A binder that settles on exposed β-strands has to satisfy mixed chemistry: nonpolar side chains lie beside charged ones, which give up their water reluctantly unless offered a partner. Such a site, bordered by loops and a helix, occurs on the sigma 54 modulation/S30EA-like ribosomal protein of Nocardia.

Target sequence: MQIQVNTDSTITGSADLVQQAEATIGTHLERFADQLTRVEVHLSDQNGAKGGSDDIKCVLEARPAGQPPVVVTHRAGSVEASYTGAAEEMNRLLTSRYGKLRHTKGGESIRHLPVD

Starting nanobody: QVQLQESGGGLVQAGGSLRLSCAASGYSISDATMAWYRQAPGKEREFVAAIGIFGGTDYADSVKGRFTISRDNAKNTVYLQMNSLKPEDTAVYYCAADYPEEGSNTEYWGQGTQVTVSS

Predicted structure:
Amino acid sequence: MQIQVNTDSTITGSADLVQQAEATIGTHLERFADQLTRVEVHLSDQNGAKGGSDDIKCVLEARPAGQPPVVVTHRAGSVEASYTGAAEEMNRLLTSRYGKLRHTKGGESIRHLPVD
Amino acid sequence: QVQLQESGGGLVQAGGSLRLSCAASGYSISDATMAWYRQAPGKEREFVAAIGIFGGTDYADSVKGRFTISRDNAKNTVYLQMNSLKPEDTAVYYCAADYPEEGSNTEYWGQGTQVTVSS
């Protein structure tokens, strides 16, 4: 699974920001890693020129092999919250769309939560 | 309100070419994942090709190397160039747009255009 992070001119795209976003998104989507060829991330500030609360927008596109891309959008008050929320939304959407994959995902979780 | 209108379908001989168009109105296609699907009689609708918001393309294995998806944002139109057509490509072809929204996605579909490939 390849993760590509892009920022527009309203957000300073540092190596630290890119590394943190890749790590966070990679962790949230790891259970789909065998199915996703590429994840593209676009970060922008919707209110950059005018004050008030910051409205950072993350557009996250996941590309399953041989299937249509899946896209989510999330807005938050910070860059980290925007891509973290987008990753959580993508996880929920992929789980719903590819419900048959739950057998693999459930196996990973069960190792740490034995049946009572 | 998004509306998608496909055109360019028809009858073509095997080995021939067609170009499908999908004109969108209501929203800009630059904000959506655009895709083509097809449905042959008696079969489920299947994925053909997609072009992502960031311009990346994906193809079903059965059409890879023969079909090319593209977009013209100025005309708000998506194209499917279909070359080296086979009888197995006979289907109704649908254009779809998947617009991301907070907490959900909104998906729009065209009415479909018939492509028939004779041998």

Structures and outcomes here are computed, each effect being judged from a predicted interface with nothing measured at the bench. Numbering is sequential along each chain and follows no antibody scheme.

Initially, the binder's CDR2 covers target H42, V59 and E61, its CDR1 and framework meet target P68 and P69, and its CDR3 reaches target V71, V72 and R75. Each variant is built from the incumbent, the best design so far, and compared with it.

## Variant 1: T33W/D58Q

Binder T33 in CDR1 rests on target P69, while D58 in CDR2 forms a salt bridge with target R63. In silico, the pair should lower affinity. No reliable complex emerges; a crowding indole or the lost charge could be responsible.

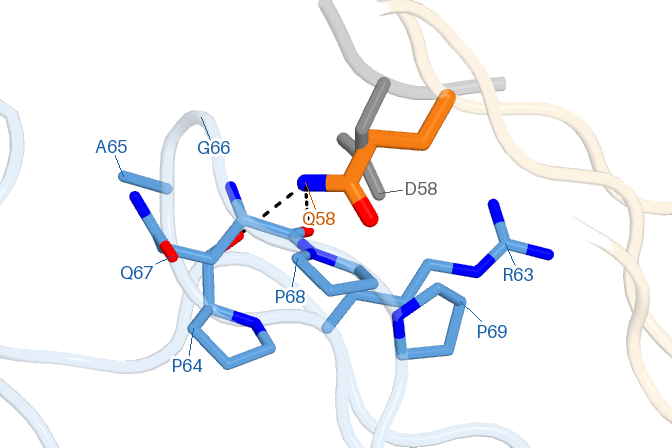
D58Q beside target R63 and P64 to P69, with the old side chain gray, the new one orange and target residues blue. Each close-up shows one of several predicted models, with close polar atoms joined by dashes; the text follows the consensus of the predictions, so the two can differ.

## Variant 2: G52H/G103D

Binder G52 in CDR2 grazes target E61, and G103 in CDR3 grazes target E89. Computationally, this variant binds less well than the incumbent. Its placement is uncertain, and either glycine may provide necessary clearance or backbone freedom.

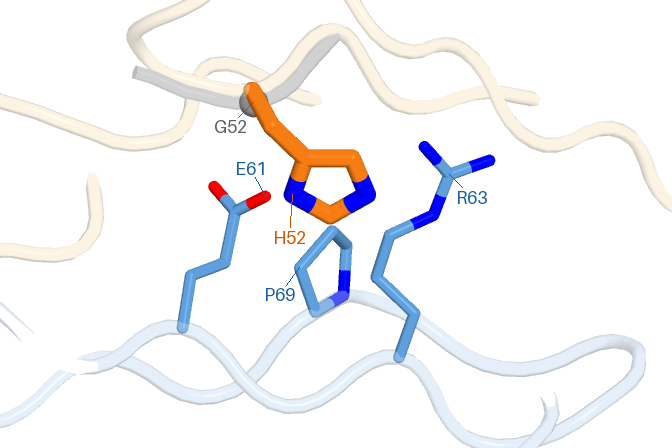
G52H, laid onto the earlier design's pose, near target E61, R63 and P69.

## Variant 3: T33V

Binder T33, against target P69, trades its hydroxyl for a methyl. The prediction reads as a probable gain in affinity, and T33V is kept. V33 touches both P69 and V71, suggesting that a nonpolar group of unchanged size suits this patch. Elsewhere, binder D98 gains a salt bridge to target R97, while binder Y37 and A50 lose contact with target P68 and P69, respectively.

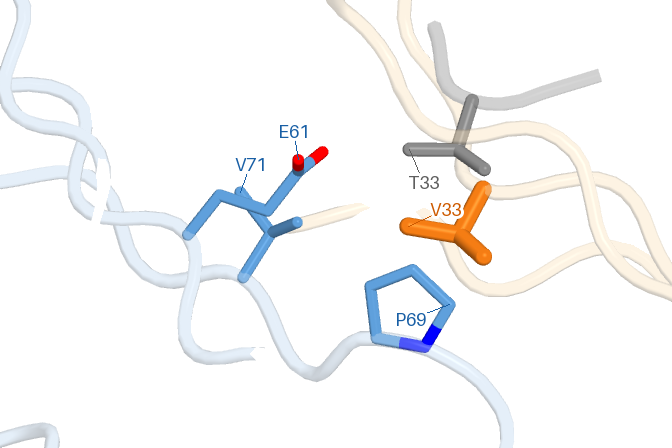
T33V with target E61, P69 and V71.

## Variant 4: F54N

Binder F54 in CDR2 lies across target strand residues E40, H42, V59 and E61. In silico, F54N should lower affinity sharply. The binder can no longer be placed with confidence, plausibly because a small polar amide cannot cover what the ring covers.

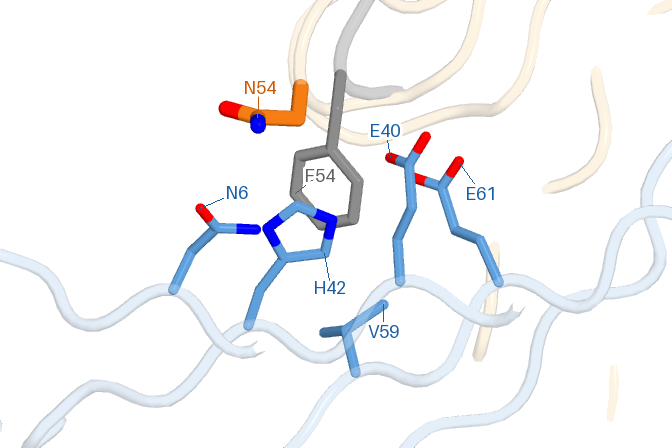
F54N with target E40, H42, V59 and E61.

## Variant 5: F54L/G56L

Leucine replaces both that ring and binder G56, which brushes target R63. Computationally, the variant binds far less well than the incumbent. No dependable arrangement is found. Leucine may be a poor substitute for a flat ring, or too bulky at position 56.

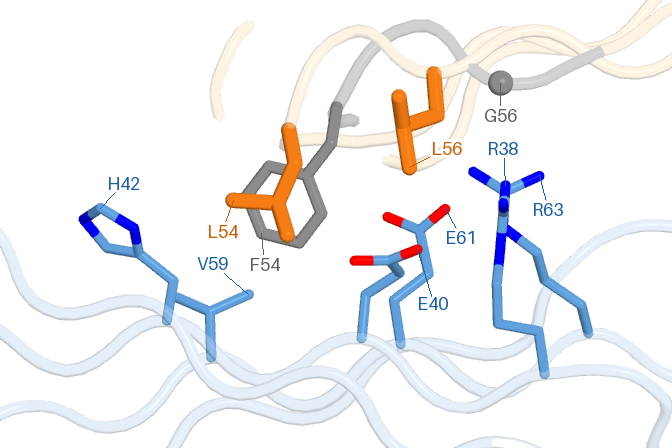
F54L/G56L with target E40, H42, V59, E61 and R63.

## Variant 6: F54R

Arginine brings a positive charge to where binder F54 meets target E40 and E61. A large loss of affinity is the likely reading of the prediction. The complex is poorly defined, so the nearby acids apparently do not compensate for losing the ring.

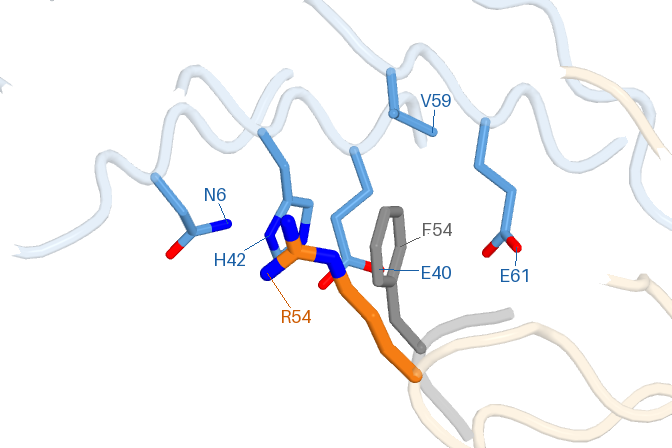
F54R, laid onto the earlier design's pose, with target E40, H42, V59 and E61.

## Variant 7: I53V

Binder I53 in CDR2 makes a backbone hydrogen bond to target E61 and leans on V71. In silico, I53V should raise affinity, and it joins the incumbent. Valine keeps both contacts and also nestles against E61, perhaps because a shorter side chain lets the loop sit closer. Binder E102 stops resting against target R75.

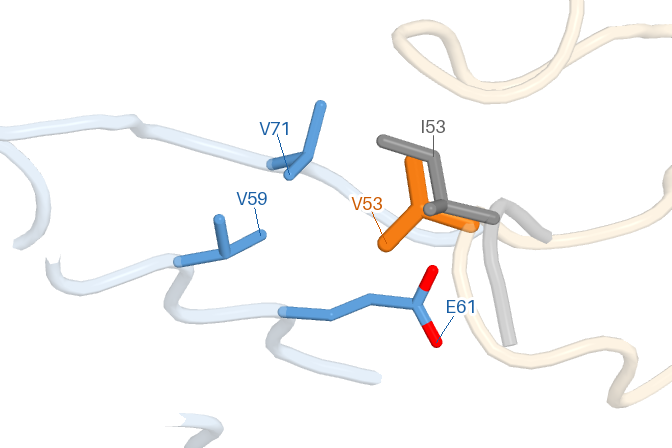
I53V with target V59, E61 and V71.

## Variant 8: E107V

Binder E107 in CDR3 forms a salt bridge with R97 on the target helix. Computationally, E107V binds less well than the incumbent. Valine only skims R97 and the binder shifts, consistent with the ion pair helping to hold this orientation.

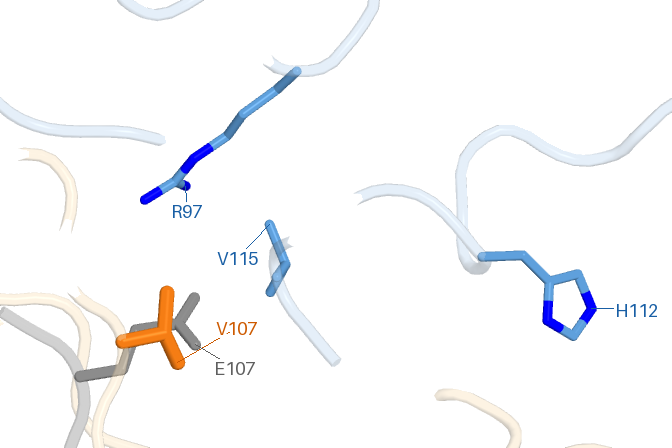
E107V with target R97, H112 and V115.

## Variant 9: D58W/N105I

Binder D58 pairs with target R63, and N105 in CDR3 hydrogen-bonds to the backbone of target V71. The modelled result is probably a loss of affinity. W58 makes only glancing contacts, while I105 meets target L93. The binder moves, its D31 pairing with target K57 as its D98 leaves R97. The added nonpolar bulk seems not to repay the lost polar bonds.

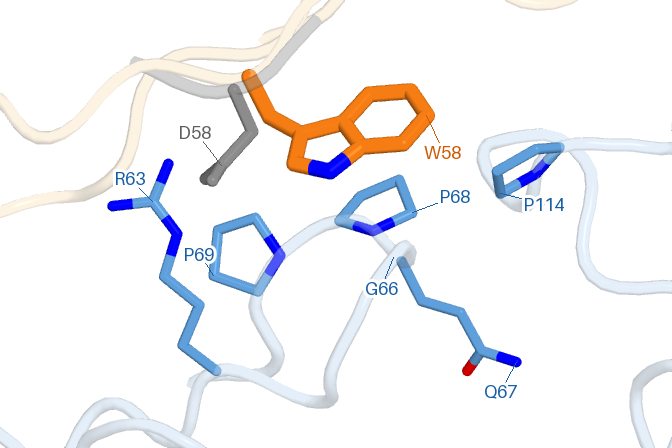
D58W with target R63, Q67 and P68.

## Variant 10: G52D/E107D

Binder G52 sits just within reach of target E61, and binder E107 pairs with target R97. In silico, the two aspartates should lower affinity greatly. With no trustworthy geometry, repulsion from E61 and a shortened reach toward R97 both remain possible causes.

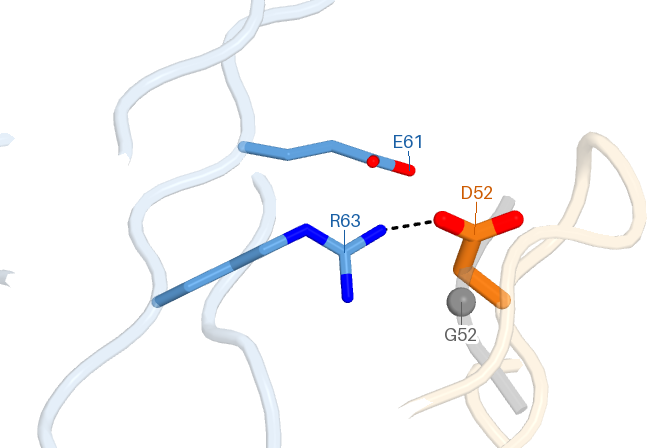
G52D with target E61 and R63.

## Variant 11: D58E/S104G

Binder D58 bridges to target R63, whereas S104 in CDR3 has no lasting target contact. Computationally, this variant binds better than the incumbent and replaces it. E58 keeps the bridge and also reaches target G66, touching it and hydrogen-bonding to its backbone. The extra methylene is a plausible cause, although G104 may help through loop conformation.

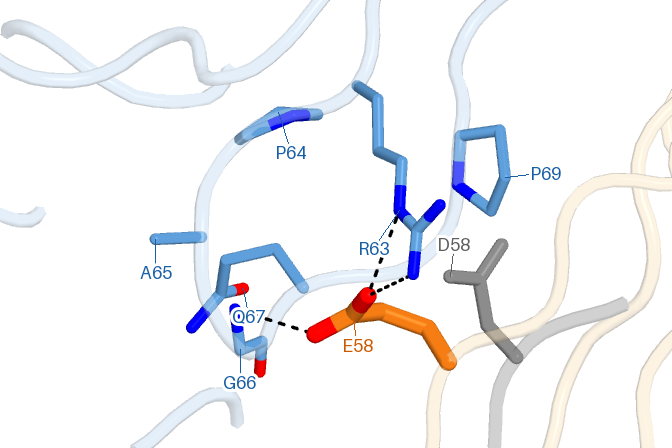
D58E with target R63, G66 and neighboring residues.

## Variant 12: V33I/D98E

Binder V33 covers target P69 and V71, and D98 in CDR3 pairs with target R97. The prediction points to a probable loss of affinity. I33 adds target V70, but E98 loses the salt bridge. Amid other rearrangements, binder V53 leaves target V71 and binder T57 loses its backbone hydrogen bond to R63. Either longer side chain may disturb a close fit.

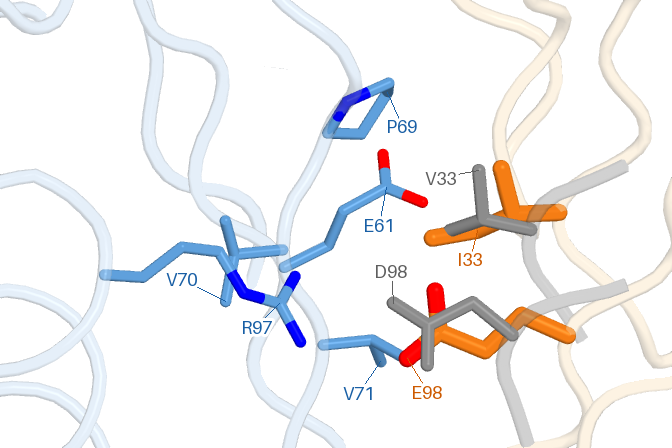
V33I/D98E with target P69, V70, V71 and R97.

## Variant 13: E101F/E107V

Binder E101 in CDR3 has no regular partner, and E107 now pairs with target R111. In silico, the two mutations should raise affinity, and both are kept. F101 finds no stable contact, but V107 lies against L113 and P114 in the target's tail. Binder Y37 also gains L113, N105 gains L93, and W109 hydrogen-bonds to the P114 backbone.

E107V alone is unfavorable in variant 8, so the difference may come from F101 or from the intervening D58E/S104G, either of which could help valine meet a nonpolar partner.

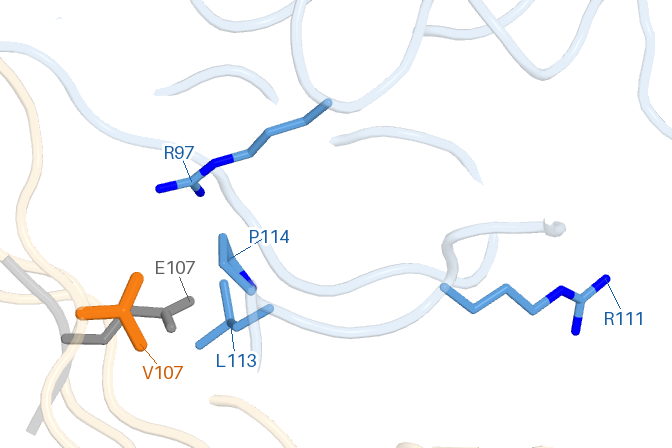
E107V with target R97, R111, L113 and P114.

## Variant 14: E102S

Binder E102 in CDR3 has no persistent target contact in the incumbent. Computationally, E102S binds comparably, and it is not adopted. Serine is equally unengaged, which probably explains the tolerance. Binder E58 regains a hydrogen bond to target G66, lost in variant 13, without evident benefit.

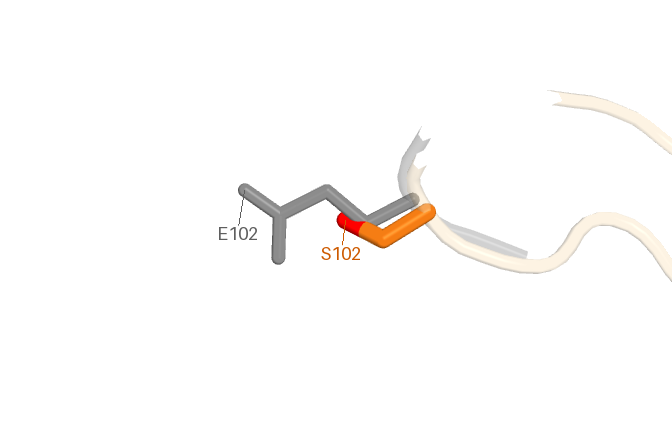
E102S, with no target residue near enough to draw.

## Variant 15: P100M

Binder P100 in CDR3 lies along target V71, V72 and T73. The computed verdict is a likely loss of affinity. Methionine keeps these contacts and adds V59, while binder E102 gains target R75 and N105 loses target L93. The contacts do not clearly explain the result; proline's rigidity may matter.

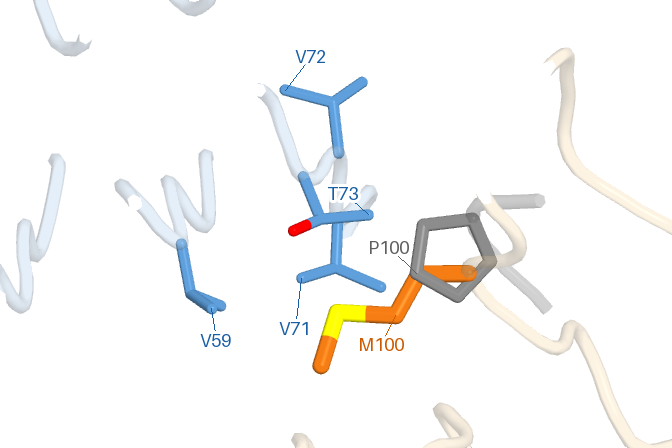
P100M with target V59, V71, V72 and T73.

## Variant 16: G56A/D98T

Binder G56 lightly meets target R63, while binder D98 pairs with R97 and touches L113. In silico, these mutations should lower affinity markedly. A56 presses against R63, and T98 loses both partners. Binder V53 lets go of target V71, and the hold on P114 loosens. The missing salt bridge is a likely contributor, though crowding by alanine cannot be excluded.

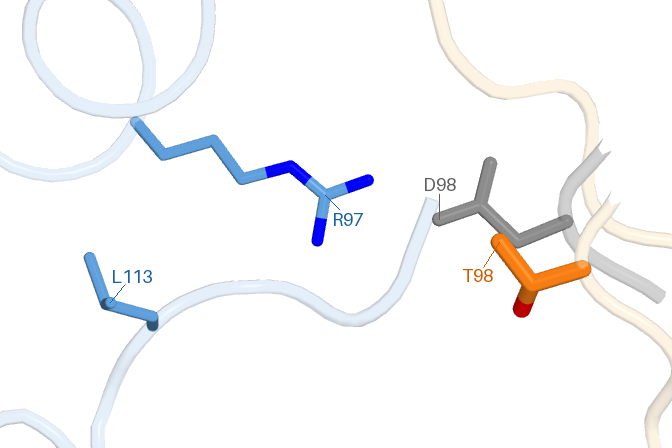
D98T with target R97 and L113.

## Variant 17: F54Y/N105D

Binder F54 spans target E40, H42, V59 and E61, and binder N105 bonds to the V71 backbone while touching L93. The prediction suggests a large loss of affinity. Y54 retains only H42 and V59, D105 loses the hydrogen bond, and contacts with target R63 and the tail thin out. The added hydroxyl may fit poorly, and aspartate cannot donate a hydrogen bond as an amide can; either could be the cause.

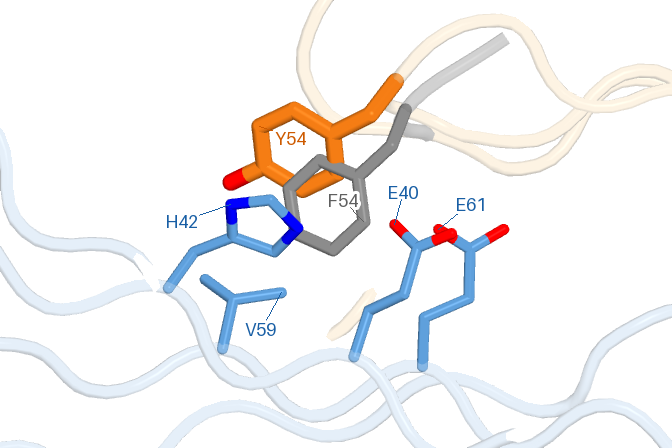
F54Y with target E40, H42, V59 and E61.

## The resulting design

The best design is variant 13, which carries T33V/I53V/D58E/E101F/S104G/E107V. Its interface is modelled confidently, and it is predicted to bind far better than the start.

Final sequence: QVQLQESGGGLVQAGGSLRLSCAASGYSISDAVMAWYRQAPGKEREFVAAIGVFGGTEYADSVKGRFTISRDNAKNTVYLQMNSLKPEDTAVYYCAADYPFEGGNTVYWGQGTQVTVSS

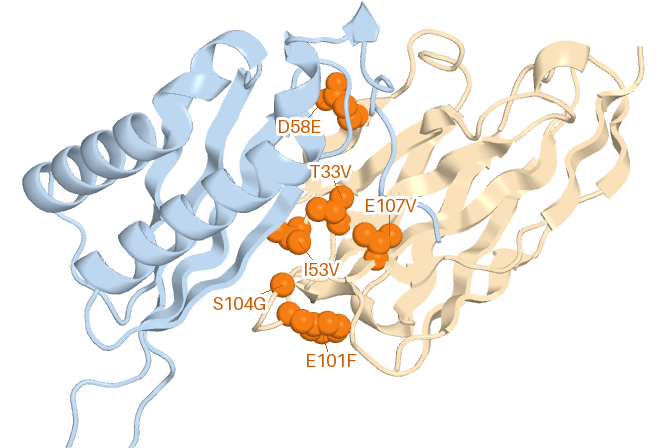
The whole final complex, target pale blue and binder pale orange, with side chains that differ from the start as orange spheres.

On the target's strands and the adjoining P69, the predictions favor closely fitting nonpolar binder residues: valines at 33 and 53, proline at 100, and above all phenylalanine at 54. Every variant that replaces F54 fares far worse, although only asparagine and arginine are tested alone.

Around this core, they favor an acid at binder 58 for target R63, probably glutamate, aspartate at 98 for R97, and asparagine at 105 for the V71 backbone. Binder F47 and A50 cover target P68, while Y37, R45, V107 and W109 hold the tail from L113 to V115. Valine at 107 is favored only in the background where it meets that tail.

The predictions discourage added bulk at binder 33, side chains at G52 or G56, and removal of the charge at 58 or 98, though all of this evidence comes from paired mutations. Overall, they favor small adjustments that preserve polar partners over larger side chains that merely touch more of the target.